# Substitutions in a nanobody against a PilZ domain-containing protein

Target, a PilZ domain-containing protein: MVDQDRRGHGRTAMSAQVKVSHEVFGEFLFSTRDISDGGIFIVVEGESFDPAIGDTVEVQVQGLPVPAPVLEMQVVRKSNDGFGLQFADQ

Starting nanobody, numbered sequentially rather than by an antibody scheme: EVQLVESGGGLVQPGRSLTLSCAASGSTISGATVGWYRQAPGKQRELVAAIVFGMKLYADSVKGRFTISRDNAKNSIYLQMNSLRPEDTALYYCARGGDYDPDYWYWGQGTQVTVSS

Modelled complex:
Amino acid sequence: MVDQDRRGHGRTAMSAQVKVSHEVFGEFLFSTRDISDGGIFIVVEGESFDPAIGDTVEVQVQGLPVPAPVLEMQVVRKSNDGFGLQFADQ
Amino acid sequence: EVQLVESGGGLVQPGRSLTLSCAASGSTISGATVGWYRQAPGKQRELVAAIVFGMKLYADSVKGRFTISRDNAKNSIYLQMNSLRPEDTALYYCARGGDYDPDYWYWGQGTQVTVSS
Repeated sequence: MVDQDRRGHGRTAMSAQVKVSHEVFGEFLFSTRDISDGGIFIVVEGESFDPAIGDTVEVQVQGLPVPAPVLEMQVVRKSNDGFGLQFADQ
Repeated sequence: EVQLVESGGGLVQPGRSLTLSCAASGSTISGATVGWYRQAPGKQRELVAAIVFGMKLYADSVKGRFTISRDNAKNSIYLQMNSLRPEDTALYYCARGGDYDPDYWYWGQGTQVTVSS
């Protein structure tokens, strides 16, 4: 049975969240959008997180049954509601 | 009822390759978070590889040697393991996230991979 309260209160069963660490801004938990094999878009609302294009961040996908590996990603796009990240070694 | 059945494990020499398969039934794997996990004796279970939506994740210890893939038509997940090392010896599990509850996970029973001279 799907939990209707979760869908009606701004949480979704299928959303992915990531922990993002930046050497200057610190550590944040963001929702993601537009996940692909080459990159992710993180949704940033009301946070003091404003990295420059080219900055490296550490990204850890949340919600797996064991801790996910920490990924090194690079900021490649900045928009009004978030940032696009790509794998640093791709 | 979702069921996952792993196969393809065995005893192999270092440097060899194996392909693990995970056949899913009871629900489609398309769009689900899926992955391979392993547990060696005396160690905690660790992630080997996962597909989160369209993004593939790998443990640092297997990057460049292992490849995860998904075949939606066969409702199956694969792990190609190349250049196997003794430290890859473990019980390998396939896992799939729940459709409605992100904290719920389906697990297979595991397939043993042993890498030994």

Every structure and every effect on binding described here was computed, not measured.

Trial 1. With Met55→Val/Tyr100→His/Pro102→Gly/Trp105→Ser in place, the binder was predicted to fall far short of the starting design, the first baseline. Its Met55, in CDR2, had rested against target Ile40 and Phe87, and its Trp105, in CDR3, against target Leu64 and Pro65. Pro102 had only grazed the target, and Tyr100 had no lasting partner. The variant could not be placed reliably, plausibly because two large hydrophobic side chains had been cut back at once.

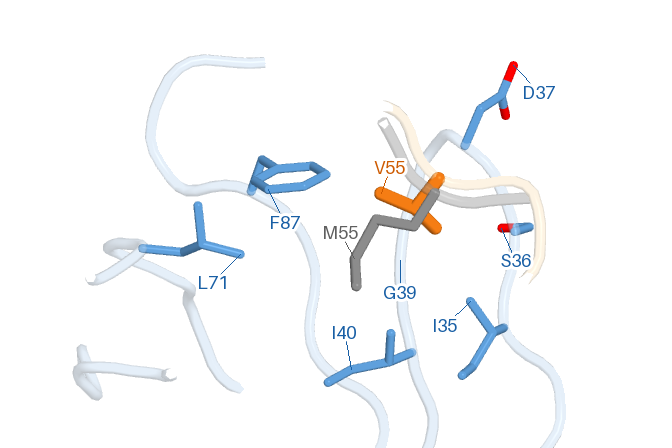
Met55→Val overlaid on the earlier pose near target Ile40 and Phe87, with the old side chain gray, the new one orange and target residues blue. Dashes in these pictures mark polar contacts in a single prediction; the text follows the consensus of the predictions, so the two can differ.

Trial 2. The predicted effect of Gly54→Ile/Met55→Ser/Ala59→Tyr/Asp99→Phe was a large loss of target engagement, with no dependable pose. Binder Gly54 had shared a main-chain hydrogen bond with target Asp37, whereas Ala59 and Asp99 had made little or no contact. A β-branched isoleucine may have strained that backbone pairing, and a small polar serine was probably a poor replacement for methionine against target Ile40 and Phe87.

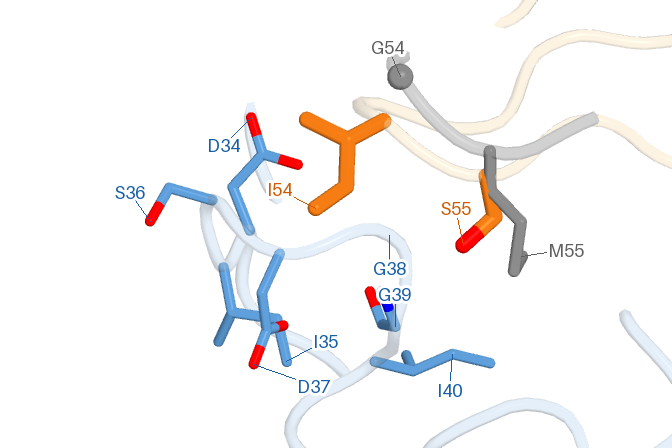
Met55→Ser and Gly54→Ile beside the target stretch from Asp34 to Ile40.

Trial 3. Given Phe53→Tyr/Met55→Val, modelled binding dropped below the baseline. The tyrosine kept the phenylalanine's contacts with target Met14, Ser15 and Ala16 and added a hydrogen bond to the Ser15 backbone, but lost Ile35. Binder Val55 lay against target Ile35 instead of Ile40 and Phe87. Valine may simply have been too short for that hydrophobic patch, although the tyrosine could have shared the cost.

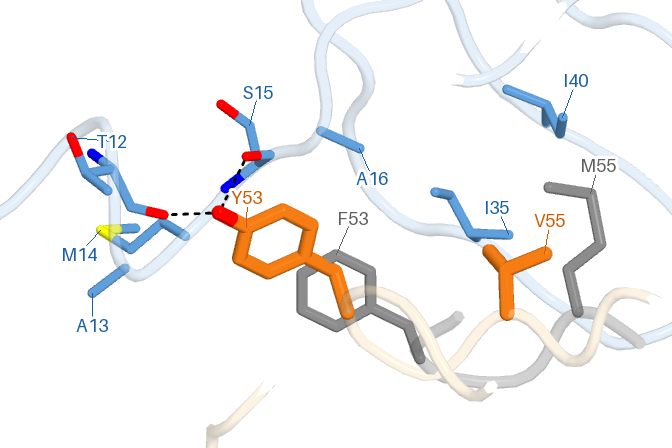
Phe53→Tyr and Met55→Val with target Met14, Ser15, Ala16, Ile35 and Ile40.

Trial 4. After Asp99→Glu/Tyr100→Leu, the binder's expected affinity was about level with the baseline, which was retained. Binder residue 99 exchanged a glancing contact with target Ala13 for one with Met14, and residue 100 still had no regular partner. This part of CDR3 seemed to contribute little to the interface.

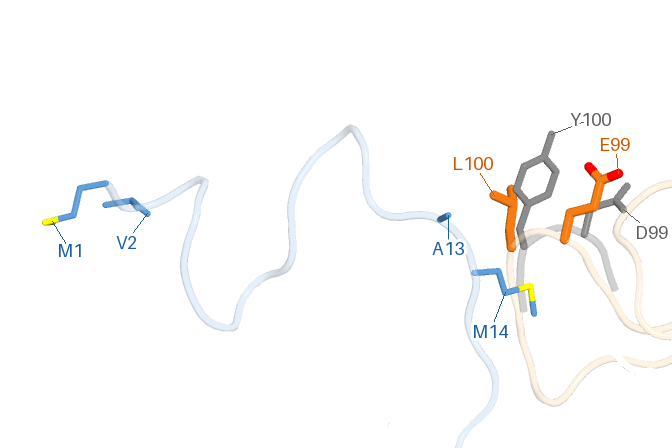
Tyr100→Leu and Asp99→Glu with target Met1, Val2, Ala13 and Met14.

Trial 5. As for Thr33→Phe/Tyr100→Ser, the nanobody was predicted to bind far more loosely, and its position on the target became uncertain. Binder Thr33, in CDR1, had just brushed target Leu64, so there may have been no room for a phenyl ring. That seemed the likelier cause, since Tyr100 lacked a stable contact and had just been replaced without evident cost.

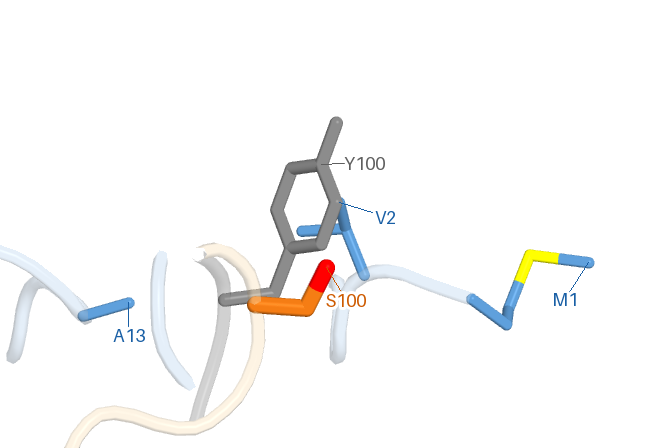
Tyr100→Ser overlaid on the earlier pose, with target Met1, Val2 and Ala13.

Trial 6. The Leu57→Tyr/Gly98→Ser variant had a much lower computed affinity than the baseline and no well-defined pose. Binder Leu57 had nestled against Val61 and Leu71, two aliphatic strand residues of the target, while Gly98 had no consistent contact. Leucine suits such a surface, and a longer, rigid ring ending in a hydroxyl probably fitted it badly.

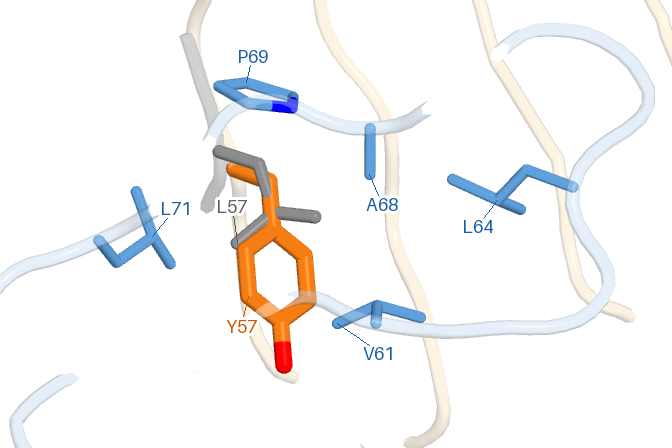
Leu57→Tyr among target Val61, Leu64, Pro69 and Leu71.

Trial 7. With Gly54→Glu/Tyr100→Asp in place, the binder was predicted to outbind the baseline, and both substitutions were carried forward. Where the glycine's contact had been a backbone hydrogen bond with target Asp37, the glutamate's was packing against target Ser36. Binder Asp100, like the tyrosine before it, found no steady partner. Extra surface buried at Ser36 was a reasonable explanation, but both changes added negative charge and their effects could not be separated.

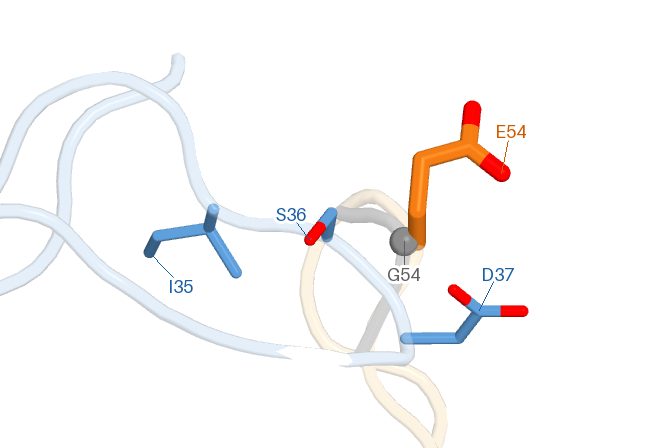
Gly54→Glu alongside target Ile35, Ser36 and Asp37.

Trial 8. The effect of Phe53→Leu/Leu57→Phe on modelled engagement was a steep reduction from the new baseline. Binder Phe53 had covered target Met14, Ser15, Ala16 and Ile35, and Leu57 had met Val61 and Leu71, but the variant gave no trustworthy complex to compare. A second aromatic at position 57, this time without a hydroxyl, suggested that size or shape was the difficulty there.

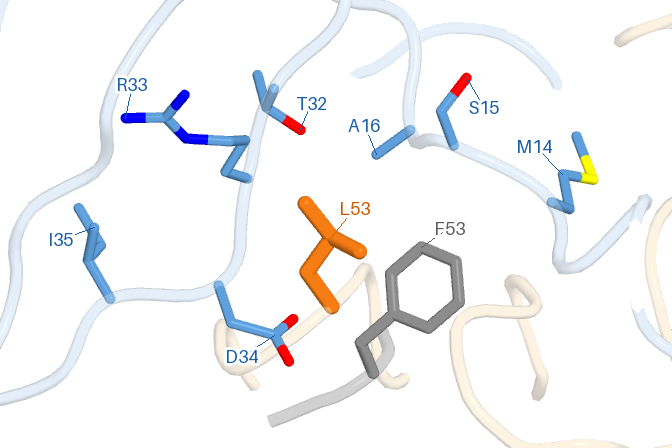
Phe53→Leu near target Met14, Ser15, Ala16 and Ile35.

Trial 9. Given Thr33→Ile/Phe53→Tyr/Glu54→Asn/Leu57→Asp, predicted binding fell sharply, and no convincing pose emerged. All four binder positions had touched the target, though Thr33 only lightly. The aspartate was the most obvious suspect, since it would have put a carboxylate against the nonpolar target Val61 and Leu71, but any of the others could have contributed.

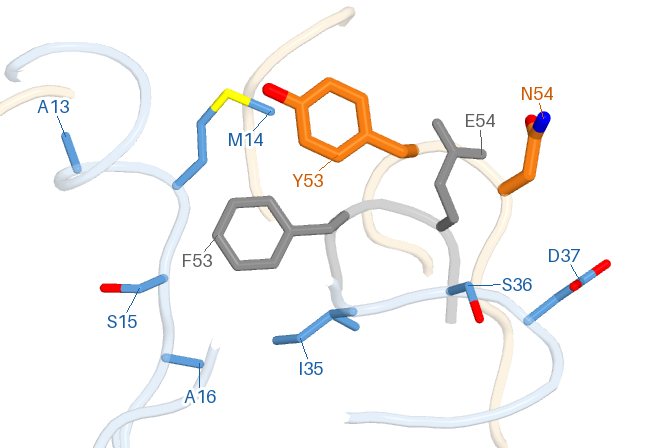
Phe53→Tyr and Glu54→Asn overlaid on the earlier pose, with target Ala13 to Ala16 and Ile35 to Asp37.

Trial 10. After Met55→Leu/Asp103→Tyr, the binder showed a gain in predicted affinity and became the baseline. In the preceding baseline its Met55 had contacted target Ile35, Ile40 and Phe87; the leucine kept Ile35 and Phe87 and traded Ile40 for Ser36. Two backbone hydrogen bonds appeared on either side, from binder Glu54 to target Ile35 and from binder Lys56 to target Asp37. Residue 103 made no sustained contact in either form, so the likelier reading was that leucine seated CDR2 more snugly along the target strand.

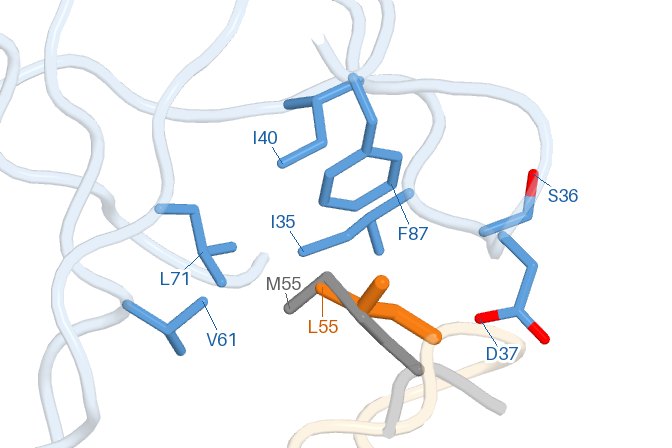
Met55→Leu surrounded by target Ile35, Ser36, Ile40 and Phe87.

Trial 11. In the case of Glu54→Gly/Trp105→Phe, the nanobody was expected to bind much more weakly than the baseline. Binder Phe105 met target Leu64 and Pro65 as the tryptophan had, and the visible changes were in CDR2. Gly54 kept the backbone bond with target Asp37 but lost the one with Ile35, along with the Ser36 packing. Binder Leu55 shifted from target Ile35 and Ser36 to Ile40, and Lys56 lost its bond to Asp37. The loop appeared to have slipped from its closer fit.

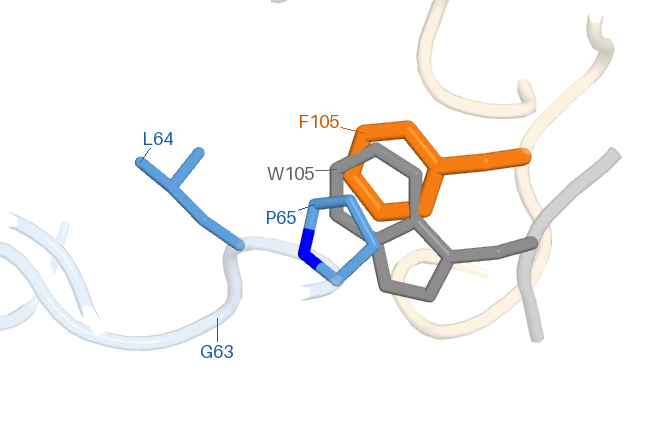
Trp105→Phe next to target Gly63, Leu64 and Pro65.

Trial 12. The Ala32→Arg/Phe53→Gly/Gly97→Asn/Trp105→Phe variant had a higher computed affinity and replaced the baseline. Binder Gly53 gave up the ring's packing against target Ser15 and Ala16 and only skimmed Ile35. Phe105 preserved the contacts with target Leu64 and Pro65, binder Tyr103 now leaned on target Gly63, and residues 32 and 97 had no stable partners before or after. These contacts did not fully explain the gain, but the ring at position 53 was evidently dispensable in this setting.

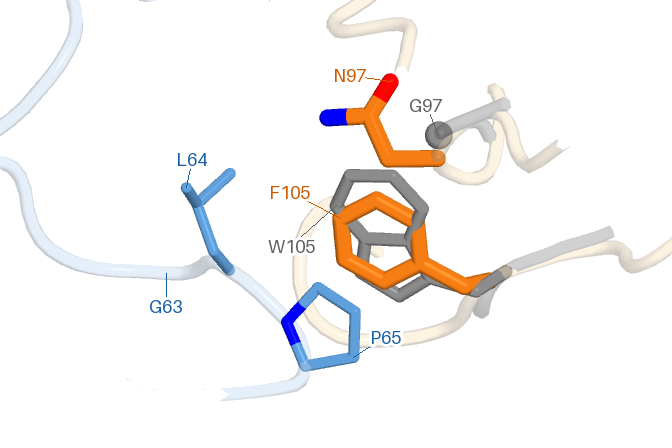
Trp105→Phe and Gly97→Asn with the target loop from Gly63 to Pro65.

Trial 13. With Glu54→Gly/Phe105→Tyr in place, the binder appeared to match the baseline in predicted affinity, and neither substitution was kept. Binder Gly54 lost the packing against target Ser36, but this time held both backbone bonds, with Ile35 and Asp37. Tyr105 stayed on target Leu64 and Pro65 and added a hydrogen bond to the Gly63 backbone. Set beside trial 11, this suggested that backbone pairing mattered more than the glutamate side chain, though the new bond might have offset a loss.

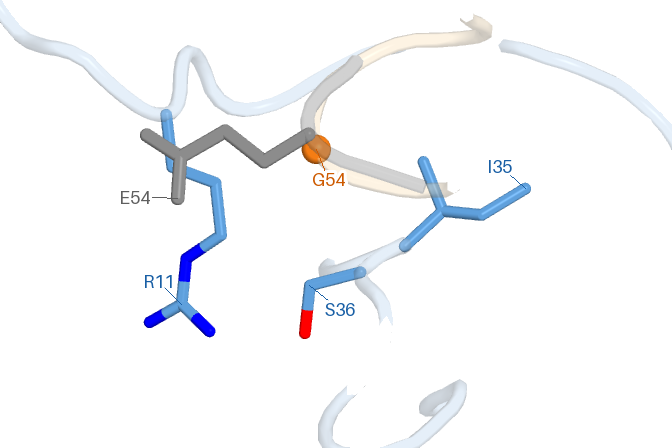
Glu54→Gly with the earlier binder overlaid on the new pose, near target Arg11, Ile35 and Ser36.

Trial 14. The net effect of Thr28→Ser/Ser30→Asp/Gly98→Ser/Tyr103→Asn was modelled engagement comparable to that of the baseline, which stood. Of these binder residues only Tyr103 had made a firm contact, with target Gly63, and asparagine reduced it to a light touch. Asp30 just reached target His9. The ring's packing at Gly63 therefore seemed inessential.

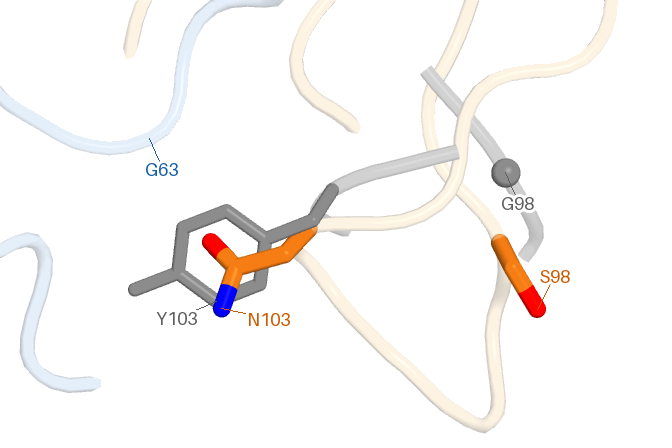
Tyr103→Asn and Gly98→Ser with target Gly63.

Trial 15. Given Val52→Leu/Glu54→Ser, computed binding dropped far below the baseline. Binder Leu52 kept the valine's contact with target Val61 and also reached Leu64. Ser54 hydrogen-bonded to the backbone of target Ile35, but the main-chain pairing with Ile35 and Asp37 was gone, as was the Ser36 packing. The larger residue at 52 may have levered CDR2 off the strand, or the serine may have rearranged the pairing itself.

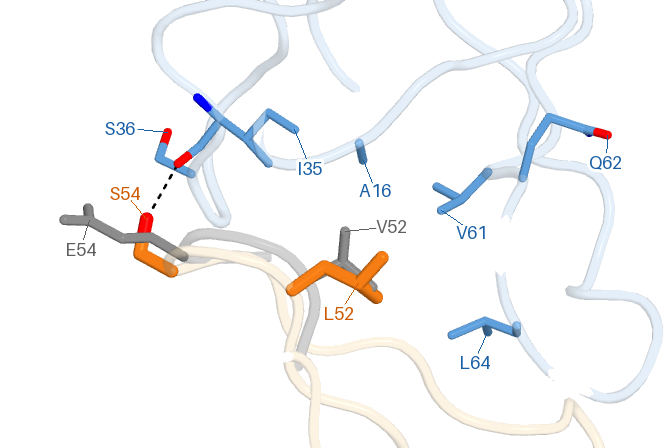
Val52→Leu and Glu54→Ser with target Ile35, Ser36, Val61 and Leu64.

Trial 16. After Val52→Met/Leu57→Tyr, the binder showed a large loss of predicted affinity and could not be positioned with confidence. Its Val52 and Leu57 had both pressed on target Val61, with Leu57 also on Leu71. Enlarging both probably overfilled that space, in keeping with the earlier trials that had put bulkier residues at either position.

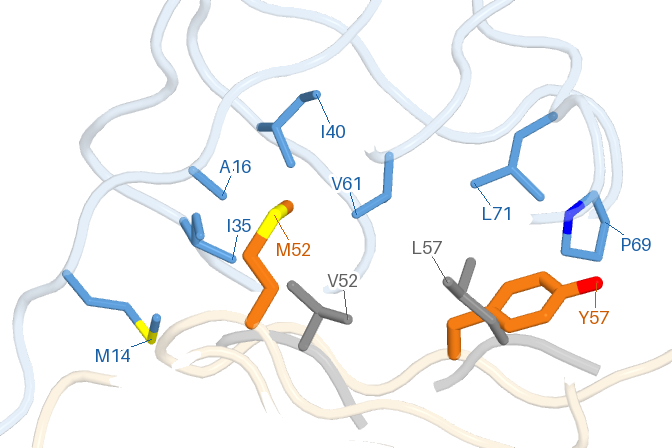
Val52→Met and Leu57→Tyr around target Val61, Pro69 and Leu71.

The best design overall came from trial 12. It carried Ala32→Arg/Phe53→Gly/Gly54→Glu/Met55→Leu/Gly97→Asn/Tyr100→Asp/Asp103→Tyr/Trp105→Phe, had a confidently modelled interface, and was predicted to bind far better than the starting nanobody.

Final sequence: EVQLVESGGGLVQPGRSLTLSCAASGSTISGRTVGWYRQAPGKQRELVAAIVGELKLYADSVKGRFTISRDNAKNSIYLQMNSLRPEDTALYYCARNGDDDPYYFYWGQGTQVTVSS

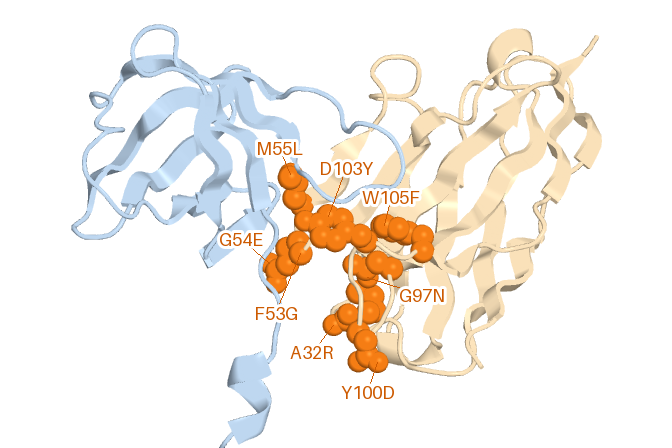
The whole final complex, with the target pale blue, the binder pale orange and the side chains that differ from the start as orange spheres.

The predictions favored a binder whose CDR2 backbone, at positions 54 and 56, hydrogen-bonded along target Ile35 to Asp37, with aliphatic side chains of the right size around it. That meant binder Val52 on target Val61, Leu57 on Val61 and Leu71, and Leu55 on Ile35, Ser36 and Phe87. Glutamate suited position 54, where glycine kept pace only in a variant that preserved both backbone bonds. Target Leu64 and Pro65 called for an aromatic ring at binder position 105, supported by framework Tyr37 on target Pro65 and Val66, Trp107 on Pro65, and Leu47 on Pro69. Binder Pro102 added packing against target Met14, while position 53 needed no ring and positions 100 and 103 accepted varied chemistry.

The predictions disfavored larger residues at binder positions 33 and 52, valine or serine at 55, an aromatic or aspartate at 57, and serine at 105. Variants with isoleucine, asparagine or serine at 54 also fared badly. Because every trial combined substitutions, each of these preferences remained an inference.